The target is sulfurtransferase complex subunit TusB, from Gammaproteobacteria.

Target sequence: MTTLYLLNRRHTAGQLTDLLAAGDTVVLCGDAVQCWQQHWPRQVSVHVLSEDALARNLTAPATQAGIDYPELVQLCGSHARVIAW

Starting antibody Fv, with heavy chain (HC) and light chain (LC) each numbered sequentially: VH: DVQLQESGPSLVKPSQTLSLTCSVTGDSITKYEWSWIRKFPGNRLEYMGYVDDDGDTFYNPSLKSRISITRDTSKNQYYLDLNSVTTEDTATYYCANLSKGYWGQGTLVTVSA VL: DIVLTQSPATLSVTPGNSVSLSCRASQSIIDYLHWYQQKSHESPRLLIKFAFIKRSGIPSRFSGSGSGTDFTLSINSVETEDFGMYFCQQSFDSLSTFGGGTKLEIK

Here is the predicted structure of the unmutated complex.
């Protein structure tokens, strides 16, 4: 079972990493886009909402891992469940 | 709505510098990363490098000593200079924004004596 | 460098049949794999980003799957406009790389 986690708070990112399994996805939203460079497990995909990253002048993550809202909907549909973290 | 257009010479002599311009309309080059990619005869694609929103660059290590990517934000253009070319640099050159899927039409540059 | 190996090099298909194109990475790239179509004398056209996400305007017969090192582009009921070159591209590393391509041609 694959889970997509929507993370919108920076300071809870470390607790999430202990729950992640292979095939899980983390989508960084809001202020959590600043966690892009932290140590995420290698088998977990990490993406950012491009709009949120660009609003915070974080062009590199917006370019390298950015998705827009319609694309997030597609990504959610490819996971067994979605959890707002 | 966003267009990228390569311009520059189609023929360059060995040992000279290949210089190309990418003109961007419909979006600002001060956002995202803007890349150069080339396609060799035989359909092999090679990523050359980018210039980002801050004007910082990344270059393919295989080209590092010969490549320069610069920009002029007032013209909304960015540039490729490839020094000391050989016939092995003959390729179709594209400017692109890979994250948005924007590509120019491509321009064939032939390096020949 | 992360090497992307595409197979087969050429795939002959009768319109109406379905095909799968393979891209294999020399190391895990998670889902940072993108698919392009390039027809003769045209620019590459982005079809699928991040292994699964279909670009707006791409027909429903195209889909992507895979993660890690093994990725597949599937075309359900190939149409005549689908013939051309298909490339995969990885963005996991700052040095992006492309596969050697698969030519999709009419049988």
């Amino acid at each position: 079972m694959t889970t997509l986690y929507l993370l919108n708070r920076r300071h809870t990112a470390g607790q999430l990493t202990d729950l992640l399994a292979a095939g899980d996805t983390v989508v960084l939203c809001g202020d959590a886009v600043q966690c892009w460079q932290q140590h995420w497990p290698r088998q977990v995909s990490v993406h950012v909402l491009s709009e949120d990253a660009l609003a915070r002048n974080l062009t590199a993550p917006a370019t390298q891992a950015g998705i827009d809202y319609p694309e997030l909907v597609q990504l959610c549909g490819s996971h067994a469940r979605v959890i707002a973290w | 709505d966003v267009q990228l257009q390569e311009s520059g010479p189609s023929l360059v002599k060995p040992s000279q510098t290949l210089s190309l311009t990418c003109s961007v309309t419909g979006d600002s080059i001060t956002k995202y990363e803007w890349s150069w990619i080339r396609k060799f005869p035989g359909n092999r694609l090679e990523y050359m490098g980018y210039v980002d929103d801050d004007g910082d660059t990344f270059y393919n290590p295989s080209l590092k000593s010969r490549i320069s990517i610069t920009r002029d934000t007032s013209k909304n253009q960015y540039y490729l200079d490839l020094n000391s070319v050989t016939t092995e640099d003959t390729a179709t050159y594209y400017c692109a924004n890979l994250s948005k899927g924007y590509w120019g039409q491509g321009t064939l540059v032939t390096v020949s004596a | 460098d992360i090497v992307l190996t595409q197979s087969p090099a050429t795939l002959s298909v009768t319109p109406g049949n379905s095909v799968s194109l393979s891209c294999r990475a020399s190391q895990s790239i998670i889902d940072y794999l993108h698919w392009y179509q390039q027809k003769s004398h045209e620019s590459p056209r982005l079809l699928i980003k991040f292994a699964f996400i279909k670009r707006s305007g791409i027909p429903s017969r195209f889909s992507g799957s895979g993660s890690g090192t093994d990725f597949t582009l599937s075309i359900n009921s190939v149409e005549t406009e689908d013939f051309g070159m298909y490339f995969c591209q990885q963005s996991f590393d700052s040095l992006s790389t492309f596969g050697g391509g698969t030519k999709l041609e009419i049988k």

Every structure and binding effect described here comes from prediction, not measurement.

Round 1 makes the replacement LC D31->N in CDR-L1, and computed binding goes down. The aspartate hydrogen bonds to target S45 and H47, while the asparagine version cannot be placed on the target with confidence. The two side chains are nearly the same size, so the carboxylate's charge or its pair of acceptor oxygens may be what matters.

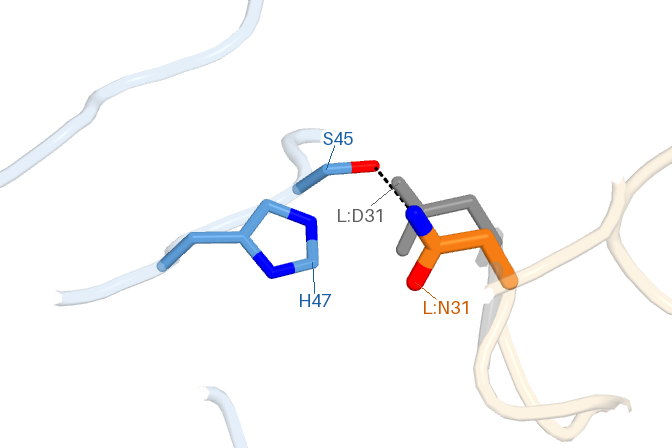
LC D31->N beside target S45 and H47, with the old side chain gray, the new one orange and target residues blue. Throughout, dashed lines are the polar contacts of just the one model drawn; the text goes by what most predictions agree on, which may be fewer bonds.

Round 2 tries LC D31->H, and computed binding drops sharply. Again, no reliable binding geometry emerges. Histidine both removes the negative charge and adds a bulky ring, which could make it a poorer partner still for target S45 and H47.

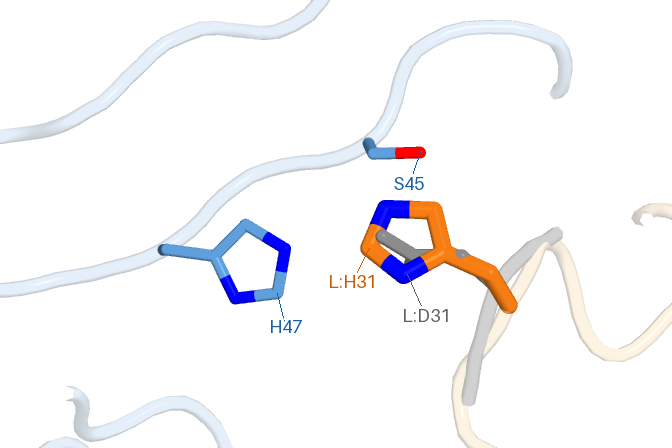
LC D31->H beside target S45 and H47.

In round 3, LC F50->T in CDR-L2 sends computed binding far down. The phenylalanine lies against target H47, A65 and I67. Threonine is probably too small and polar to cover that patch, though the modelled complex is too uncertain to show its contacts.

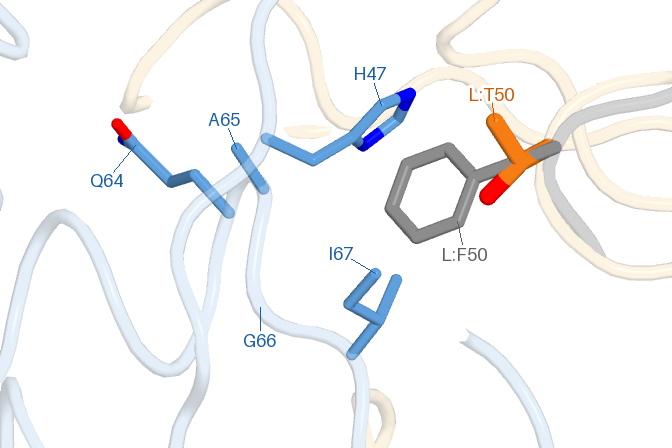
LC F50->T with target H47, Q64, A65, G66 and I67.

Round 4 brings LC F52->V in the same loop, and computed binding goes up strongly. The phenylalanine only grazes target Q74, whereas valine settles against target S78. A compact, branched side chain seems to fit this helix surface better than a large ring. This design becomes the parent sequence, on which further replacements are made.

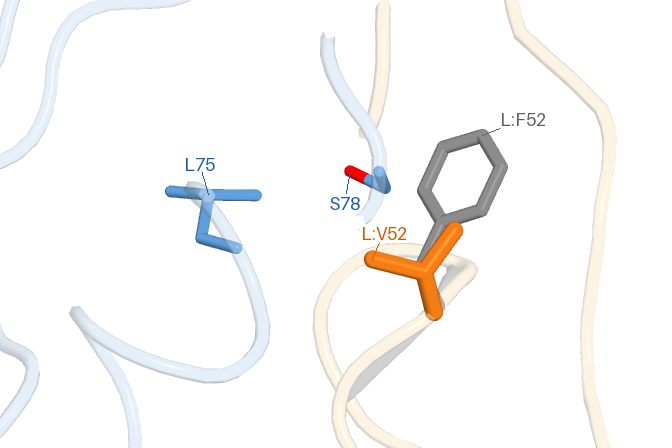
LC F52->V near target L75 and S78.

With HC E33->Y in CDR-H1, round 5 raises computed binding. Glutamate touches target T63 and hydrogen bonds to Q64. Tyrosine gives up that bond but rests against both target T59 and T63, suggesting that a broad ring suits these threonines better than a charged group. The replacement joins the parent sequence.

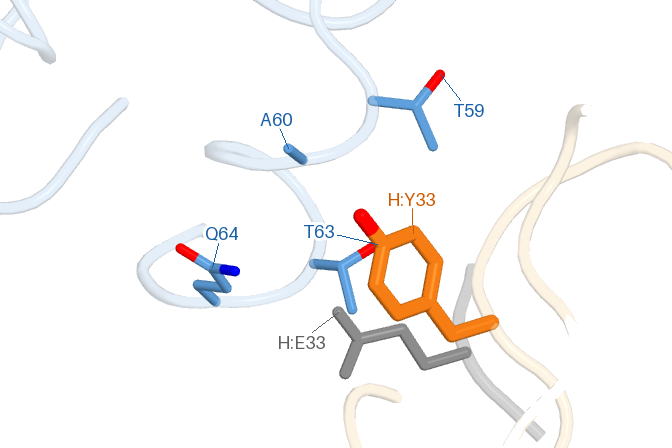
HC E33->Y with target T59, A60, T63 and Q64.

Round 6 tests LC F50->I, and computed binding falls. Isoleucine keeps the contact with target H47 but loses A65 and I67. The antibody also shifts, picking up target A62 and Q43 while HC Y33 and HC S99 let go of target T63. Being hydrophobic is apparently not enough at this position.

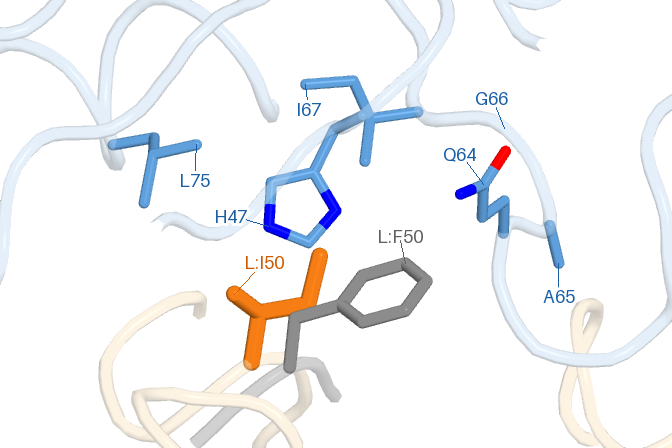
LC F50->I with target H47, Q64, A65, G66, I67 and L75.

LC F50->S, in round 7, takes computed binding steeply down. Serine hardly reaches target H47 and leaves A65 and I67 behind. Neighboring LC K49 gains a hydrogen bond to the backbone of target G66, but that seems a poor trade for the surface the ring covers.

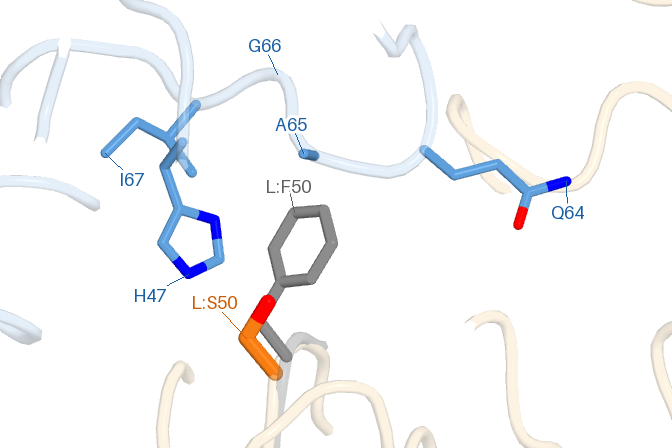
LC F50->S with target H47, Q64, A65, G66 and I67.

Round 8 makes LC K54->S in CDR-L2, and computed binding holds about steady. Both residues hydrogen bond to target Q74 through their own backbone, which would explain why the side chain matters little. The parent sequence keeps lysine.

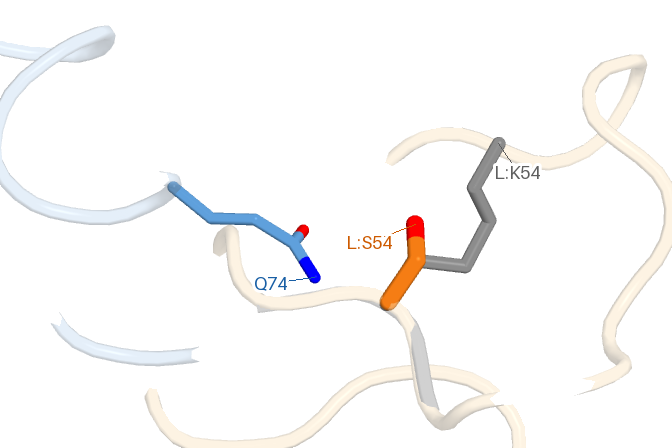
LC K54->S beside target Q74.

Next door, round 9 tries LC I53->Q, which lowers computed binding. Isoleucine leans on target E71 and L75, and glutamine retains only L75. The antibody moves too: HC Y32 loses target L54 and HC D53 loses target T59, although HC Y50 and HC D52 take up T59 instead. A branched, nonpolar residue against the helix may help keep both chains seated.

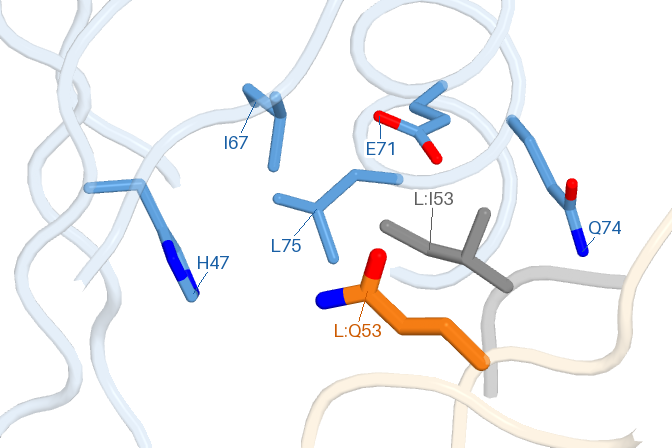
LC I53->Q with target H47, I67, E71, Q74 and L75.

In round 10, HC S99->Y in CDR-H3 leaves computed binding essentially unchanged. Tyrosine preserves serine's contact with target T63, adds A62 and hydrogen bonds to target S50. The contacts do not explain why these additions bring no gain, and serine stays.

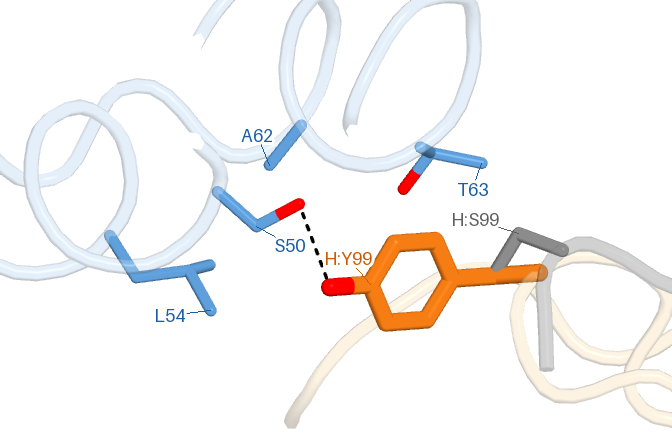
HC S99->Y with target S50, L54, A62 and T63.

Round 11 introduces LC S91->A in CDR-L3, with little effect on computed binding. Serine only brushes target Q64, and alanine makes no lasting contact, so there appears to be little to lose with the hydroxyl. The replacement is not kept.

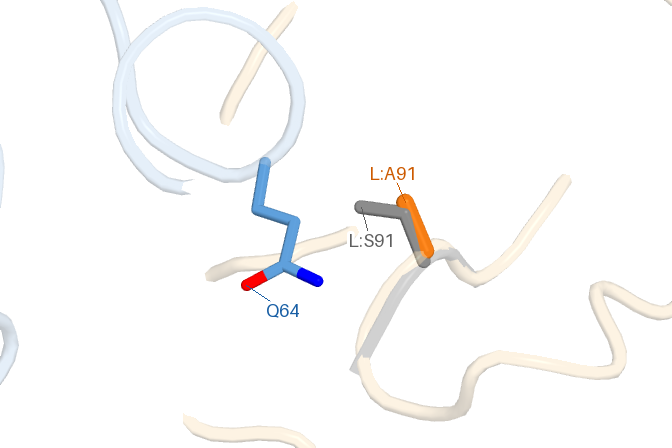
LC S91->A near target Q64.

Round 12 tests HC Y33->F, and computed binding stays level. Where tyrosine meets target T59 and T63, phenylalanine meets A60 and T63 and adds a backbone hydrogen bond to T63. This points to the ring, more than the hydroxyl, as the useful feature. Tyrosine remains in the parent sequence.

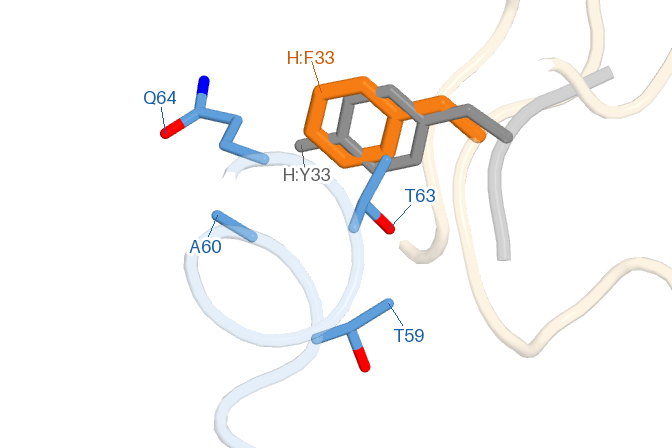
HC Y33->F with target T59, A60, T63 and Q64.

After LC Y32->R in round 13, computed binding is much the same. In this CDR-L1 position, arginine preserves tyrosine's hydrogen bond to the backbone of target V46 and adds one to H47. The shared backbone bond may be why such different residues perform alike. Tyrosine is retained.

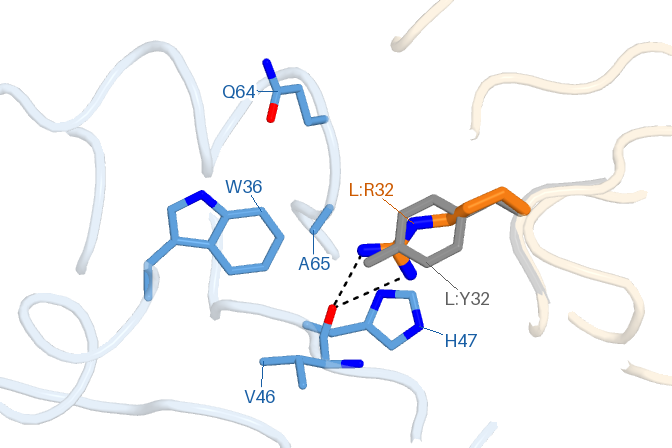
LC Y32->R with target W36, V46, H47, Q64 and A65.

Round 14 tries LC S91->T, and computed binding barely moves. The faint contact with target Q64 disappears, and threonine finds no stable substitute. As with alanine, the position looks peripheral, and the parent sequence is unchanged.

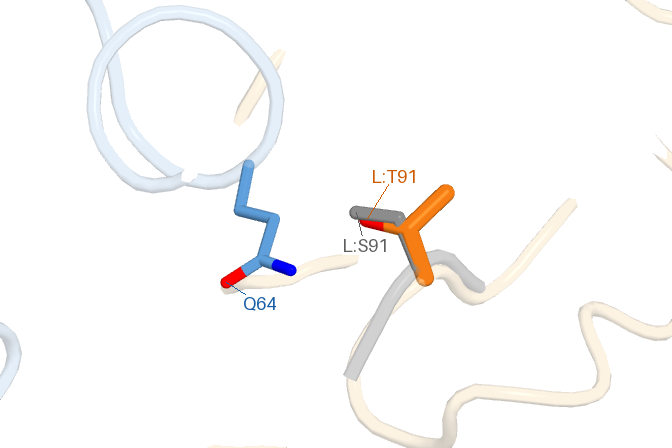
LC S91->T near target Q64.

In round 15, LC F50->L brings computed binding down by a wide margin. Of the ring's partners, leucine holds only target H47, and HC Y33 and HC S99 both lose target T63. New contacts elsewhere, with target P61, H47 and G66, do not make up the difference. A flat ring's reach toward target A65 and I67 seems hard to imitate.

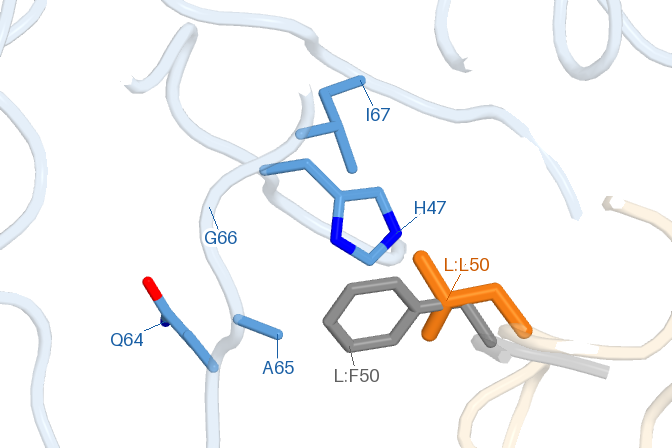
LC F50->L with target H47, Q64, A65, G66 and I67.

Round 16 makes LC I30->T in CDR-L1, and computed binding goes up. Threonine keeps isoleucine's contacts with target V44 and S45 and adds Q43. Beside it, LC D31 nestles against target S45 and H47, now bonding to S45 through its backbone in place of its side chain, while HC Y32 loses target L54. The smaller, more polar residue may let the loop sit closer to the target strand. The replacement is carried forward.

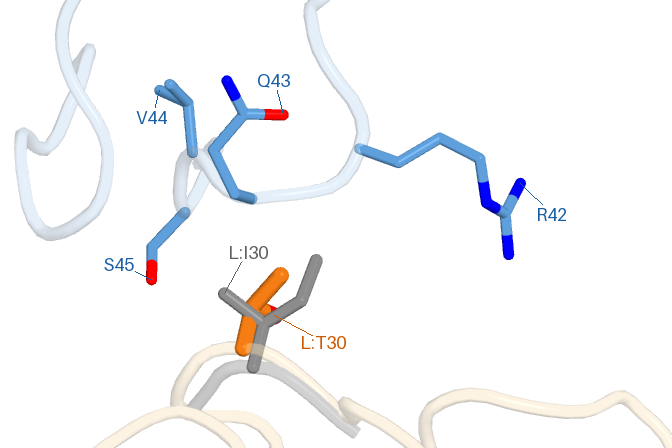
LC I30->T with target R42, Q43, V44 and S45.

The best design combines LC F52->V, HC E33->Y and LC I30->T. Its computed binding is far above that of the starting antibody, and its interface is predicted with confidence.

Final sequence: VH: DVQLQESGPSLVKPSQTLSLTCSVTGDSITKYYWSWIRKFPGNRLEYMGYVDDDGDTFYNPSLKSRISITRDTSKNQYYLDLNSVTTEDTATYYCANLSKGYWGQGTLVTVSA VL: DIVLTQSPATLSVTPGNSVSLSCRASQSITDYLHWYQQKSHESPRLLIKFAVIKRSGIPSRFSGSGSGTDFTLSINSVETEDFGMYFCQQSFDSLSTFGGGTKLEIK

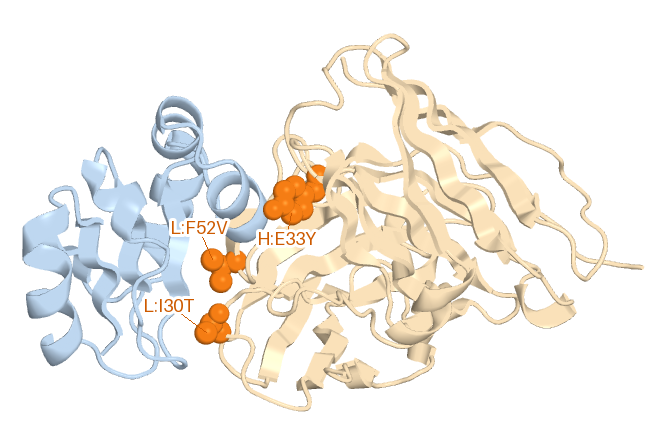
The final complex, with the target pale blue, the binder pale orange and side chains that differ from the start as orange spheres.

The predictions favor a TusB binder anchored largely by its light chain. At LC 50 they favor phenylalanine, spanning target H47, A65 and I67. Along the target strand from S45 to H47, they favor threonine at LC 30, aspartate at LC 31, and a hydrogen bond donor at LC 32, where tyrosine and arginine both reach the backbone of target V46. Against the target helix from E71 to S78, compact nonpolar residues do best: valine at LC 52 and isoleucine at LC 53. On the heavy chain, either tyrosine or phenylalanine at HC 33 suits target T63. The LC K49 salt bridge to target E71 and the HC D53 hydrogen bond to target T59 also feature in the model, though neither position is tested.

The predictions argue against small polar or aliphatic residues at LC 50, asparagine or histidine at LC 31, phenylalanine at LC 52 and glutamine at LC 53. LC 54, LC 91 and HC 99 tolerate the replacements tried, but offer no gain in computed binding, even where contacts are added.